Substitutions in an antibody Fv against a Ner winged helix-turn-helix protein

The target, Ner winged helix-turn-helix DNA-binding domain-containing protein from Deltaproteobacteria bacterium RIFOXYD12_FULL_56_24: MDNQKPPQKPAERRAWIKYRLELAGYNFAKLSREHGLYRTAAKIALDKPYPRMERAIAEKIGVPPEVIWPERYQPVKQNSKRRRHKQ

The starting Fv, its heavy (HC) and light (LC) chains each numbered sequentially: VH: QVQLQESGPGLVAPSQSLSITCTVSGFSLTSYDVNWVRQPPGKGLEWLGMIESDGDTYYNSALKSRLSISKDNSKSQVFLKMNSLHTDDTARYYCARAYKDGLDYWGQGTTLTVSS VL: DIVLTQSPASLSASVGETVTITCRASGNIRKFLAWYQQKQGKSPQLLVYSASNLADGVPSRFSGSGSGTQYSLKINSLQPEDFGSYYCQHSWDDPSTFGGGTKLEIK

The predicted pose of the binder on its target:
């Protein structure tokens, strides 16, 4: 049962990403090394925002990064845009 | 203090299976990857495979059909299993902790002799 | 698999000399290369990672360099404790592989 929409629970999403990379002939280590990085670099994107590796993963899977991690690409709230600089 | 120590059977007959345990201390297996490397007597080093902190495994492609690496994070143990042993598998077997693209701490190794 | 060819296979040098050991890869390994020293009867010890980064506690007389397919380990001012075998290892592609080793004997 393969779905083009990624699961949103962290463990399920991680497994889905791994599966989709394998279909493209990749694993996290190979993707990281293709970008000149240590073998675990792509996995950082699984745990926290990492736009470079998010884009790399998304490109191989064929799904935009905002579809894989919608919580990371939501519009910035208005108060964040007007954040006052403290003196 | 970081330490790794291998424990294995020493002597095994051909066609049997090998199980070696790597017991670690001074670091968590959830934070570091562990590699397995062997060295036949008088010869060089051969990479066997690795297990990453999250449990993903990678294997030497020539040996992949015979190897299995697993771990128990709570016991601080990593396991190497190898089936269908040949006399060519006689070697000293090491586990080693990965740091970046280098293996910064090694166990003392354990010798496996495969002999009939 | 990427093959690492070390040269020389063995060499002898005097205390105080400078020696260079080379490691040639059969394909580009993007500086994902480590160097190890192994003294007789002992486990290997990491000297260099990422082609040129010295591991903690390694004397500054050791240095690594290179890129692409050509890499070197240089030992300045050899000391008696430097004798032993030296191995390079790449971790660019799977499987990781080691070079055949270089045995360094001190005269």
């Amino acid at each position: 049962m393969d779905n083009q929409k990624p699961p949103q629970k962290p463990a399920e999403r991680r497994a889905w990403i791994k599966y989709r990379l394998e279909l493209a002939g990749y694993n996290f280590a190979k993707l990281s090394r293709e970008h000149g990085l240590y073998r675990t670099a792509a996995k950082i994107a699984l745990d926290k925002p990492y736009p470079r590796m998010e884009r790399a993963i998304a490109e191989k899977i064929g799904v935009p990064p905002e579809v894989i991690w919608p919580e990371r690409y939501q519009p910035v709230k208005q108060n964040s845009k007007r954040r006052r600089h403290k003196q | 203090q970081v330490q790794l120590q291998e424990s294995g059977p020493g002597l095994v007959a051909p066609s049997q299976s090998l199980s070696i345990t790597c017991t670690v201390s001074g670091f968590s297996l959830t934070s570091y990857d562990v590699n397995w490397v062997r060295q036949p007597p008088g010869k060089g080093l051969e990479w066997l495979g690795m297990i990453e902190s999250d449990g993903d495994t990678y294997y030497n492609s020539a040996l992949k059909s015979r190897l299995s690496i697993s771990k128990d994070n709570s016991k601080s143990q990593v396991f190497l299993k190898m089936n269908s042993l040949h006399t060519d598998d006689t070697a000293r077997y090491y586990c080693a902790r990965a740091y970046k693209d280098g293996l910064d701490y090694w166990g003392q190794g354990t010798t496996l002799t495969v002999s009939s | 698999d990427i093959v690492l060819t070390q040269s020389p296979a063995s060499l002898s040098a005097s205390v105080g000399e400078t020696v260079t050991i080379t490691c040639r890869a059969s394909g580009n390994i993007r500086k994902f290369l480590a160097w190890y020293q192994q003294k007789q009867g002992k486990s290997p010890q990491l000297l260099v990672y990422s082609a040129s980064n010295l591991a903690d506690g390694v004397p500054s007389r050791f240095s690594g360099s290179g890129s692409g397919t050509q890499y070197s380990l240089k030992i300045n001012s050899l000391q008696p404790e430097d004798f032993g075998s030296y191995y390079c290892q790449h971790s660019w592609d799977d499987p990781s592989t080691f070079g055949g080793g270089t045995k360094l004997e001190i005269k």

Every structure and change in binding described here is a computed prediction rather than a measurement.

1. What happens when the starting design, our first parent, takes HC Y58T + LC D93G? HC Tyr58 rests against the target's Asn27 and Ala29, and LC Asp93 forms a salt bridge with its Arg33. Predicted affinity decreases, so the parent stays. The variant cannot be placed reliably on the target, leaving no new contacts to read. Losing the ring, the charge or both may be responsible.

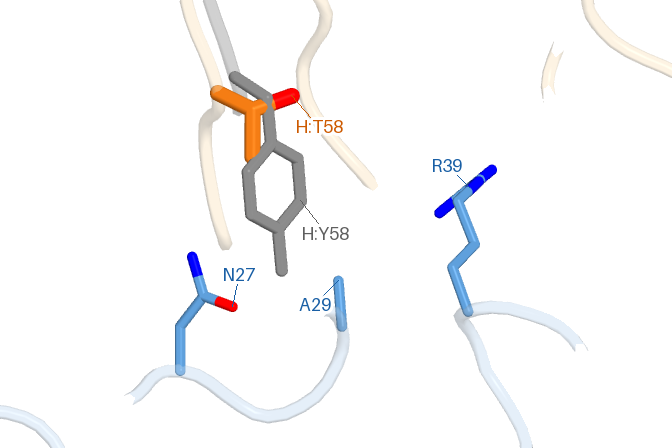
HC Y58T near target Asn27, Ala29 and Arg39, with the old side chain gray, the new one orange and target residues blue. Throughout, dashed lines are the polar contacts of just the one model drawn; the text counts only contacts that most of the models share.

2. What about adding acids with HC Y58D + HC K100D? Tyr58 lies on target Asn27 and Ala29, while HC Lys100 makes a backbone hydrogen bond to target Tyr38. Again predicted affinity decreases, and no dependable pose emerges. Although the target site is rich in arginine and lysine, extra negative charge is apparently not enough in itself.

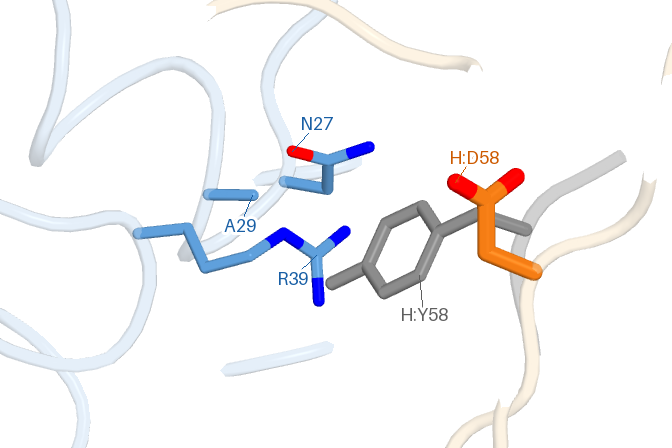
HC Y58D with target Asn27, Ala29 and Arg39.

3. How does HC K100N + LC R30K compare? HC Lys100 has its backbone bond to target Tyr38, and LC Arg30 only grazes target Arg33 and Glu34. Predicted affinity is essentially unchanged, and the parent is kept. HC Asn100 preserves the bond, plausibly because a backbone contact asks little of the side chain, while LC Lys30 makes no lasting contact.

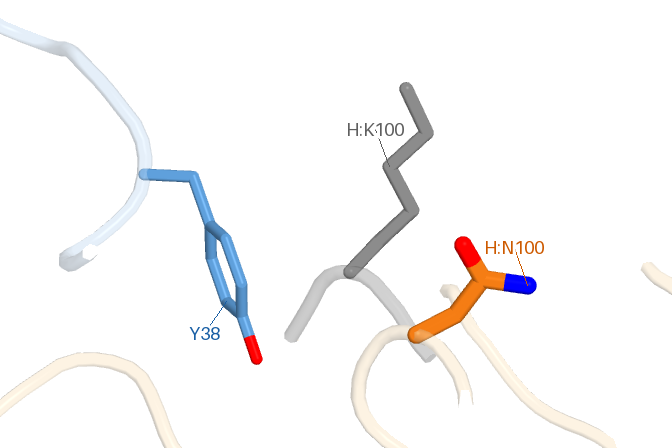
HC K100N beside target Tyr38.

4. What follows from HC Y58F + LC S91E? The tyrosine lying on target Asn27 and Ala29 loses its hydroxyl, and a serine that brushes target Arg33 becomes an acid. Predicted affinity increases greatly, making this the new parent. HC Phe58 now lies against target Arg39, LC Glu91 makes a backbone hydrogen bond to target Arg33, and HC Glu52 gains contact with target Thr40. Arginine pairs well with both aromatic rings and acids, so either substitution could contribute.

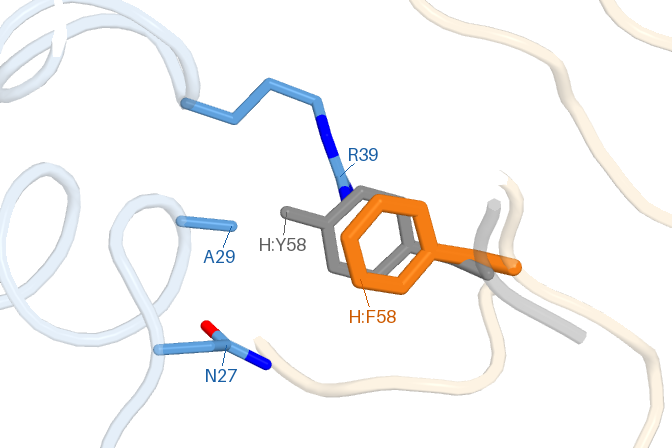
HC Y58F with target Asn27, Ala29 and Arg39.

5. Where does HC Y99H + LC D93S lead? HC Tyr99 has no regular contact with the target, and in this parent LC Asp93 only skims target Arg33. The result is a decrease in predicted affinity, and the pair is dropped. HC His99 grazes target Tyr38, and LC Ser93 still skims the arginine. HC Lys100 gains a backbone bond to target Tyr38, but HC Asp33 loses its hydrogen bond there, and packing on target Thr40 and Gly36 disappears. These shifts give no clear cause.

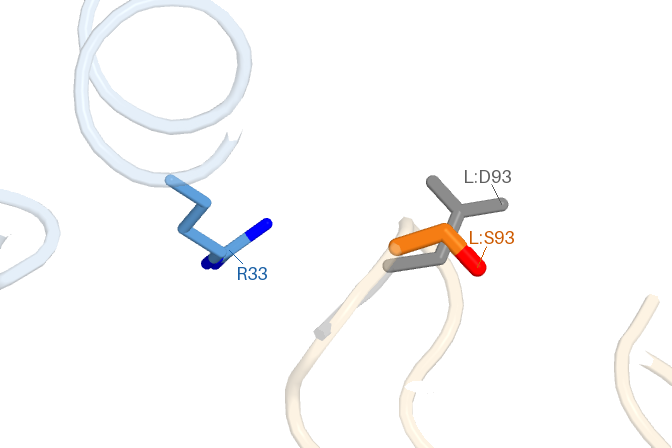
LC D93S beside target Arg33.

6. What would you expect of HC D54F + HC D56G? Both aspartates, in CDR-H2, form salt bridges with target Lys43; HC Asp54 also pairs with target Arg14, and HC Asp56 with target Lys18. Predicted affinity decreases sharply, and the parent stands. No trustworthy pose is found, but neither phenylalanine nor glycine carries a charge, so this basic patch probably loses partners it favors.

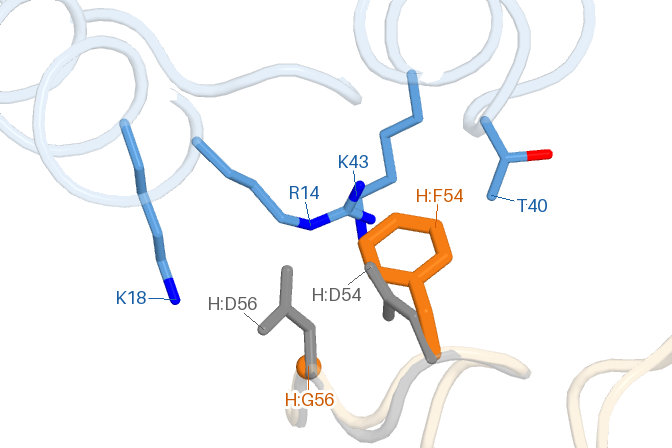
HC D54F + HC D56G, laid onto the parent's pose, with target Arg14, Lys18, Thr40 and Lys43.

7. How does the design respond to HC D33Q + HC F58I? HC Asp33 hydrogen-bonds to target Tyr38, and HC Phe58 rests on target Arg39. A large decrease in predicted affinity rules the pair out. HC Gln33 keeps the hydrogen bond, but HC Ile58 hardly reaches the arginine. The salt bridge from HC Asp56 to target Lys18 also goes, as does packing on target Thr40 and Gly36. A branched side chain may replace a flat ring poorly, though the lost charge could matter too.

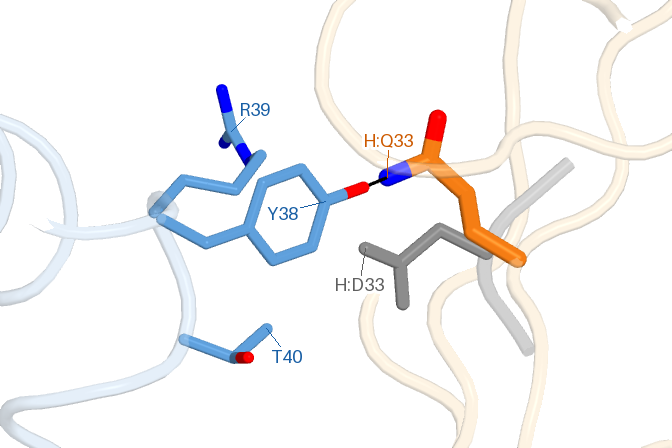
HC D33Q with target Tyr38, Arg39 and Thr40.

8. What does LC W92G + LC D93S do in CDR-L3? LC Trp92 lies against target Arg33 and Glu34 and makes a backbone bond to that arginine, which LC Asp93 only brushes. Predicted affinity increases, and this design becomes the parent. Both new residues merely graze target Arg33, but LC Glu91 gains a salt bridge with target Arg39, and LC Phe32 and HC Lys100 gain contacts with target Tyr38. The contacts lost in design 5 are lost here too. Removing the bulky indole may let neighboring residues settle differently.

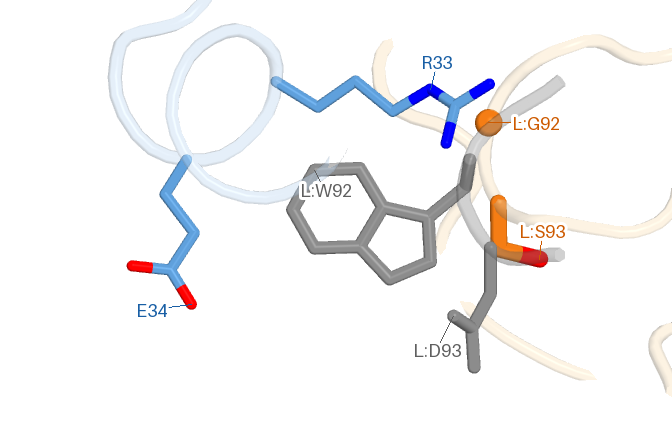
LC W92G + LC D93S with target Arg33 and Glu34.

9. And if the substitutions are LC F32T + LC G92A? LC Phe32 spreads over target Arg33, Leu37 and Tyr38, while LC Gly92 just reaches that arginine. Predicted affinity holds about level, and the parent is retained. LC Thr32 has no persistent contact, and LC Ala92 touches as lightly as glycine did. At target Tyr38, a hydrogen bond from LC Ser50 appears as the one from HC Lys100 vanishes. The contacts do not explain why losing the ring costs so little.

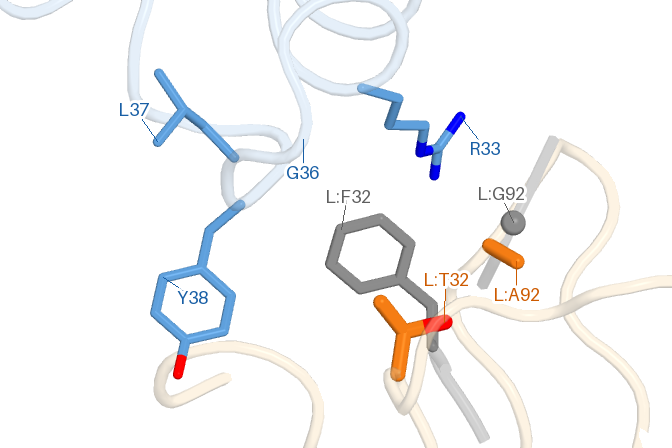
LC F32T + LC G92A with target Arg33, Gly36, Leu37 and Tyr38.

10. What comes of HC E52R + LC G92S? HC Glu52 forms salt bridges with target Arg39 and Lys43, whereas LC Gly92 scarcely meets target Arg33. Predicted affinity decreases steeply, and neither substitution is kept. The complex cannot be modelled with confidence. The likeliest cause is the charge reversal, which would put an arginine beside positive target side chains that previously had an acid to pair with.

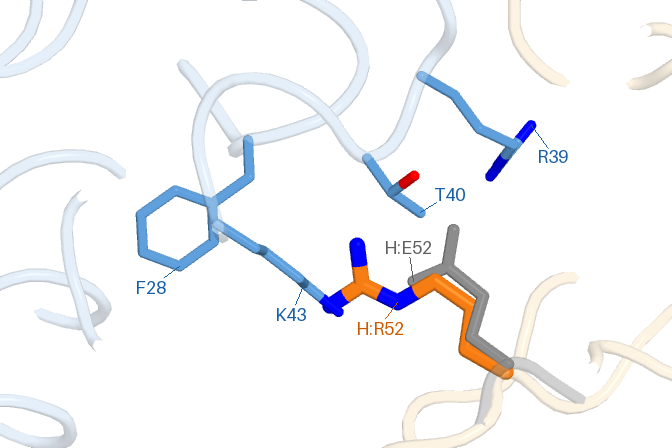
HC E52R, laid onto the parent's pose, with target Phe28, Arg39, Thr40 and Lys43.

11. How does HC D54P + LC R30Y fare? HC Asp54 pairs with target Arg14 and Lys43, and LC Arg30 lightly touches target Arg33 and Glu34. There is a large decrease in predicted affinity, with no reliable pose, so the parent remains. Proline removes the charge and restricts the loop's backbone. Together with design 6, this suggests that the aspartate matters, although neither design changes it alone.

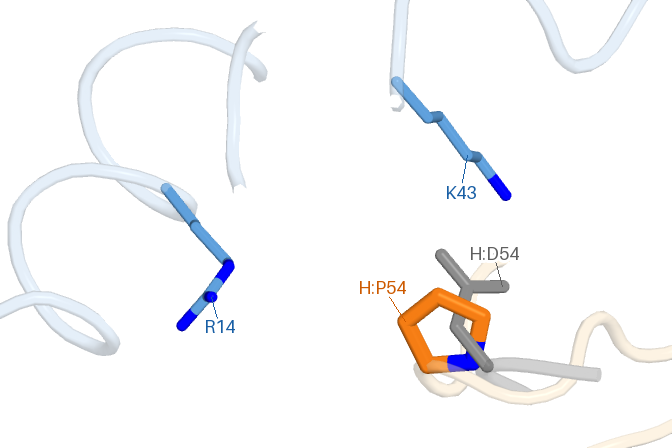
HC D54P with target Arg14 and Lys43.

12. What is the effect of HC E52V + HC F58I? The glutamate bridges to target Arg39 and Lys43, and the phenylalanine leans on the same arginine. Predicted affinity decreases, and the design is set aside. HC Ile58 does pack against target Arg39 this time, but HC Val52 only grazes it and target Thr40. Among other shifts, HC Asp54 and Asp56 lose their bridges to target Arg14 and Lys18. Removing one acid may loosen its neighbors as well.

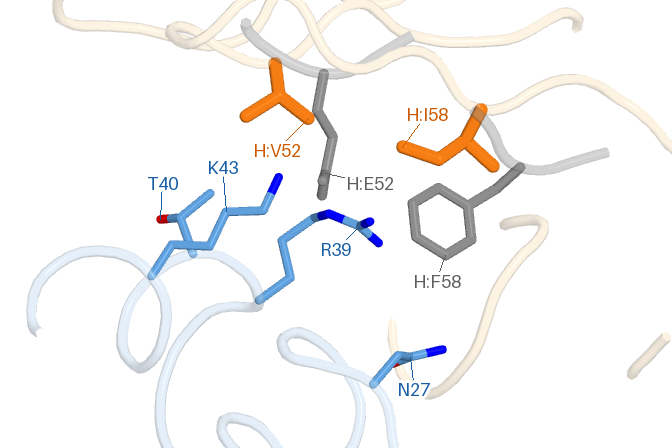
HC E52V + HC F58I with target Asn27, Arg39, Thr40 and Lys43.

13. Which way does HC F58Y + LC G92N move things? HC Phe58 sits against target Arg39, and LC Gly92 is in faint contact with target Arg33. Predicted affinity decreases, leaving the parent in place. HC Tyr58 rests on target Asn27 instead of the arginine, and LC Asn92 makes a backbone bond to target Arg33. The hydroxyl may redirect the ring, in keeping with design 4, but the asparagine could share the cost.

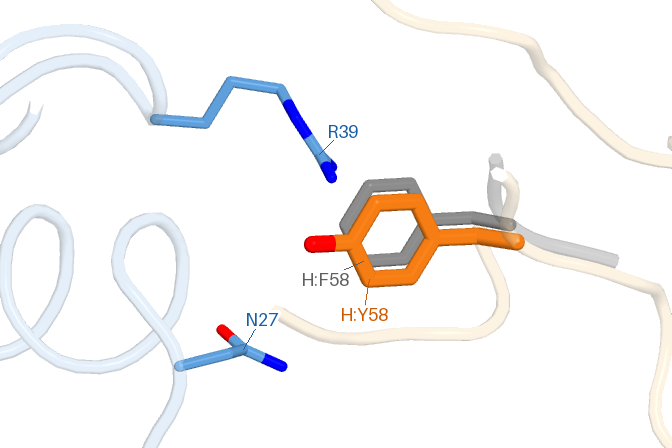
HC F58Y with target Asn27 and Arg39.

14. What should we expect from HC Y32S + LC P95E? Neither HC Tyr32 nor LC Pro95 is in sustained contact with the target. Predicted affinity increases, and both substitutions pass into the new parent. The new residues make no lasting contact either. Elsewhere, LC Phe32 reaches target Gly36 and LC Ser50 bonds to target Tyr38, while HC Lys100 loses its bond there. LC Glu91 trades its salt bridge with target Arg39 for packing, and HC Phe58 leaves that arginine. The effect is probably indirect, perhaps through loop shape or overall charge.

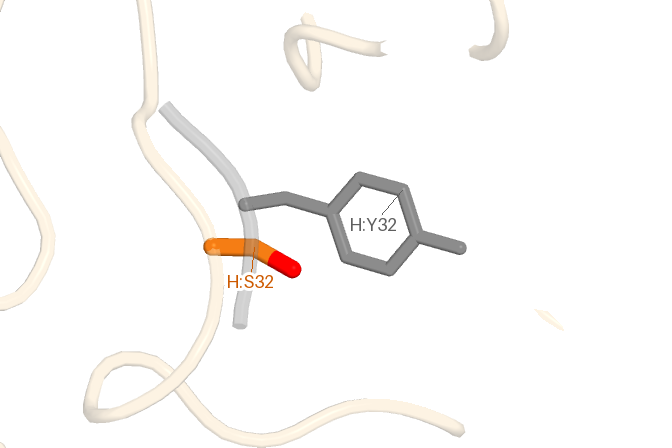
HC Y32S, with no target residue near enough to be drawn.

15. How about LC F32L + LC G92F? LC Phe32 covers target Arg33, Gly36, Leu37 and Tyr38, and LC Gly92 now makes a backbone bond to target Arg39. Predicted affinity decreases greatly, so the parent stays. LC Leu32 holds only target Tyr38, and LC Phe92 makes its backbone bond to target Arg33. LC Glu91 loses its bonds to that arginine, and HC Asp54 its bridge to target Arg14. Since design 9 tolerates losing LC Phe32, bulk at LC position 92 is a plausible culprit.

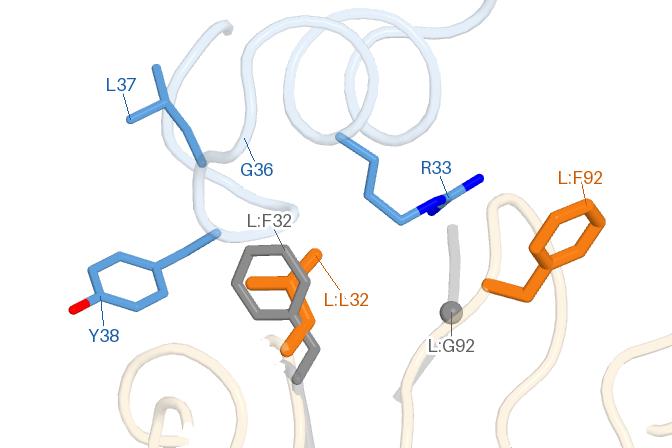
LC F32L + LC G92F with target Arg33, Gly36, Leu37 and Tyr38.

16. What does HC D54V + HC D101G bring? HC Asp54 packs and pairs with target Arg14 and Lys43, and HC Asp101 lies against target Tyr38. The decrease in predicted affinity is large, and the pair is discarded. HC Val54 touches target Lys43 but cannot form a salt bridge. HC Gly101 has no stable contact, and HC Lys100 also leaves target Tyr38. Lost charge pairing and packing probably outweigh a regained bridge from LC Glu91 to target Arg39.

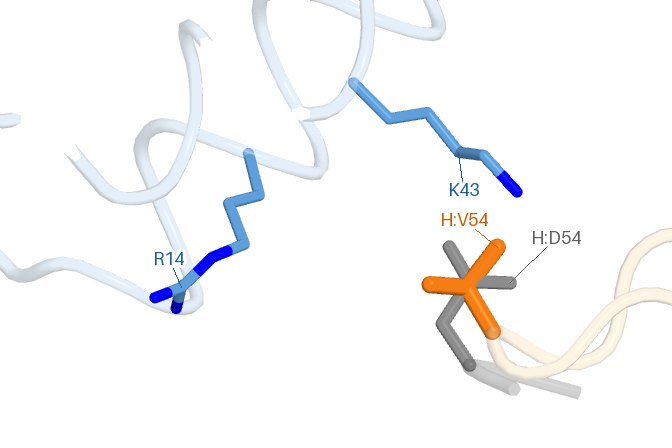
HC D54V with target Arg14 and Lys43.

17. Where does LC F32S + LC S93I leave us? LC Phe32 covers target Arg33 and Gly36 through Tyr38. LC Ser93 sits against target Ala29, Lys30 and Arg33, with a backbone bond to target Arg39. Predicted affinity decreases, and the parent is kept. LC Ile93 retains the serine's contacts, while LC Ser32 offers only a hydrogen bond to target Arg33, whose backbone loses its bond from LC Arg30. Given design 9, the missing ring may not be the whole explanation.

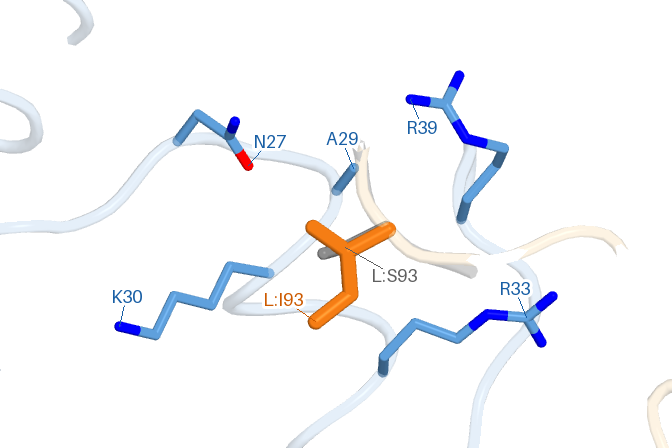
LC S93I with target Asn27, Ala29, Lys30, Arg33 and Arg39.

18. What happens with HC E52S + LC F32L? The glutamate pairs with target Arg39 and Lys43, and the phenylalanine spans target Arg33 and Gly36 through Tyr38. Predicted affinity decreases sharply, and neither is carried forward. HC Ser52 just brushes target Lys43, and LC Leu32 keeps target Leu37 and Tyr38. HC Asp56 loses its bridge to the lysine, and HC Asp101 its contact with the tyrosine. New bonds from HC Ser53 to target Lys43 and LC Glu91 to target Arg39 apparently cannot compensate.

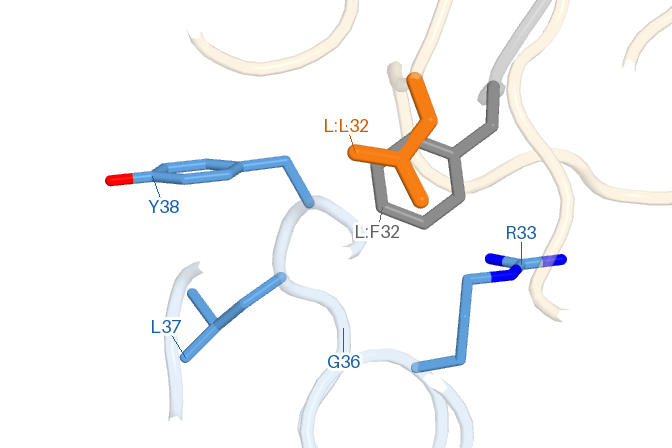
LC F32L with target Arg33, Gly36, Leu37 and Tyr38.

The best design overall is design 14, carrying HC Y32S + HC Y58F + LC S91E + LC W92G + LC D93S + LC P95E. Its predicted affinity is far above that of the start, and its interface is modelled with moderate confidence.

Its sequence: VH: QVQLQESGPGLVAPSQSLSITCTVSGFSLTSSDVNWVRQPPGKGLEWLGMIESDGDTFYNSALKSRLSISKDNSKSQVFLKMNSLHTDDTARYYCARAYKDGLDYWGQGTTLTVSS VL: DIVLTQSPASLSASVGETVTITCRASGNIRKFLAWYQQKQGKSPQLLVYSASNLADGVPSRFSGSGSGTQYSLKINSLQPEDFGSYYCQHEGSDESTFGGGTKLEIK

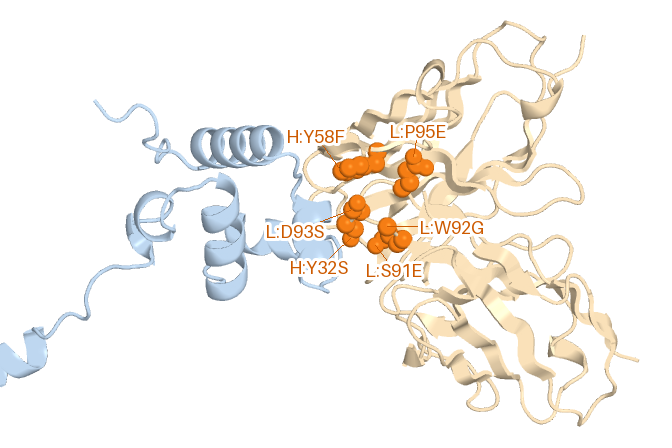
The whole final complex, with the target pale blue, the binder pale orange and side chains that differ from the start as orange spheres.

So what does this target want from a binder? Above all, the predictions favor acids at HC positions 52, 54 and 56, facing target Arg14, Lys18, Arg39 and Lys43. Every design that replaces one has lower predicted affinity, though each carries a second substitution. Around them, HC Met50 lies on target Arg39, while HC Lys100, HC Asp101, LC Phe32 and LC Ser50 meet target Tyr38.

In CDR-L3, the predictions favor an acid at LC 91 near target Arg33 and Arg39, a very small residue at LC 92, and serine at LC 93, with LC Asp94 pairing with target Lys30. They lean toward phenylalanine at HC 58, although its contact with target Arg39 does not persist. Phenylalanine at LC 32 packs broadly, but threonine is tolerated in one pairing. HC Ser32 and LC Glu95 are favored together without steady contacts of their own.

These preferences all rest on paired substitutions. With that caution, the predictions argue against neutralizing or reversing the CDR-H2 acids, putting bulk at LC 92, or adding negative charge without regard to what it replaces.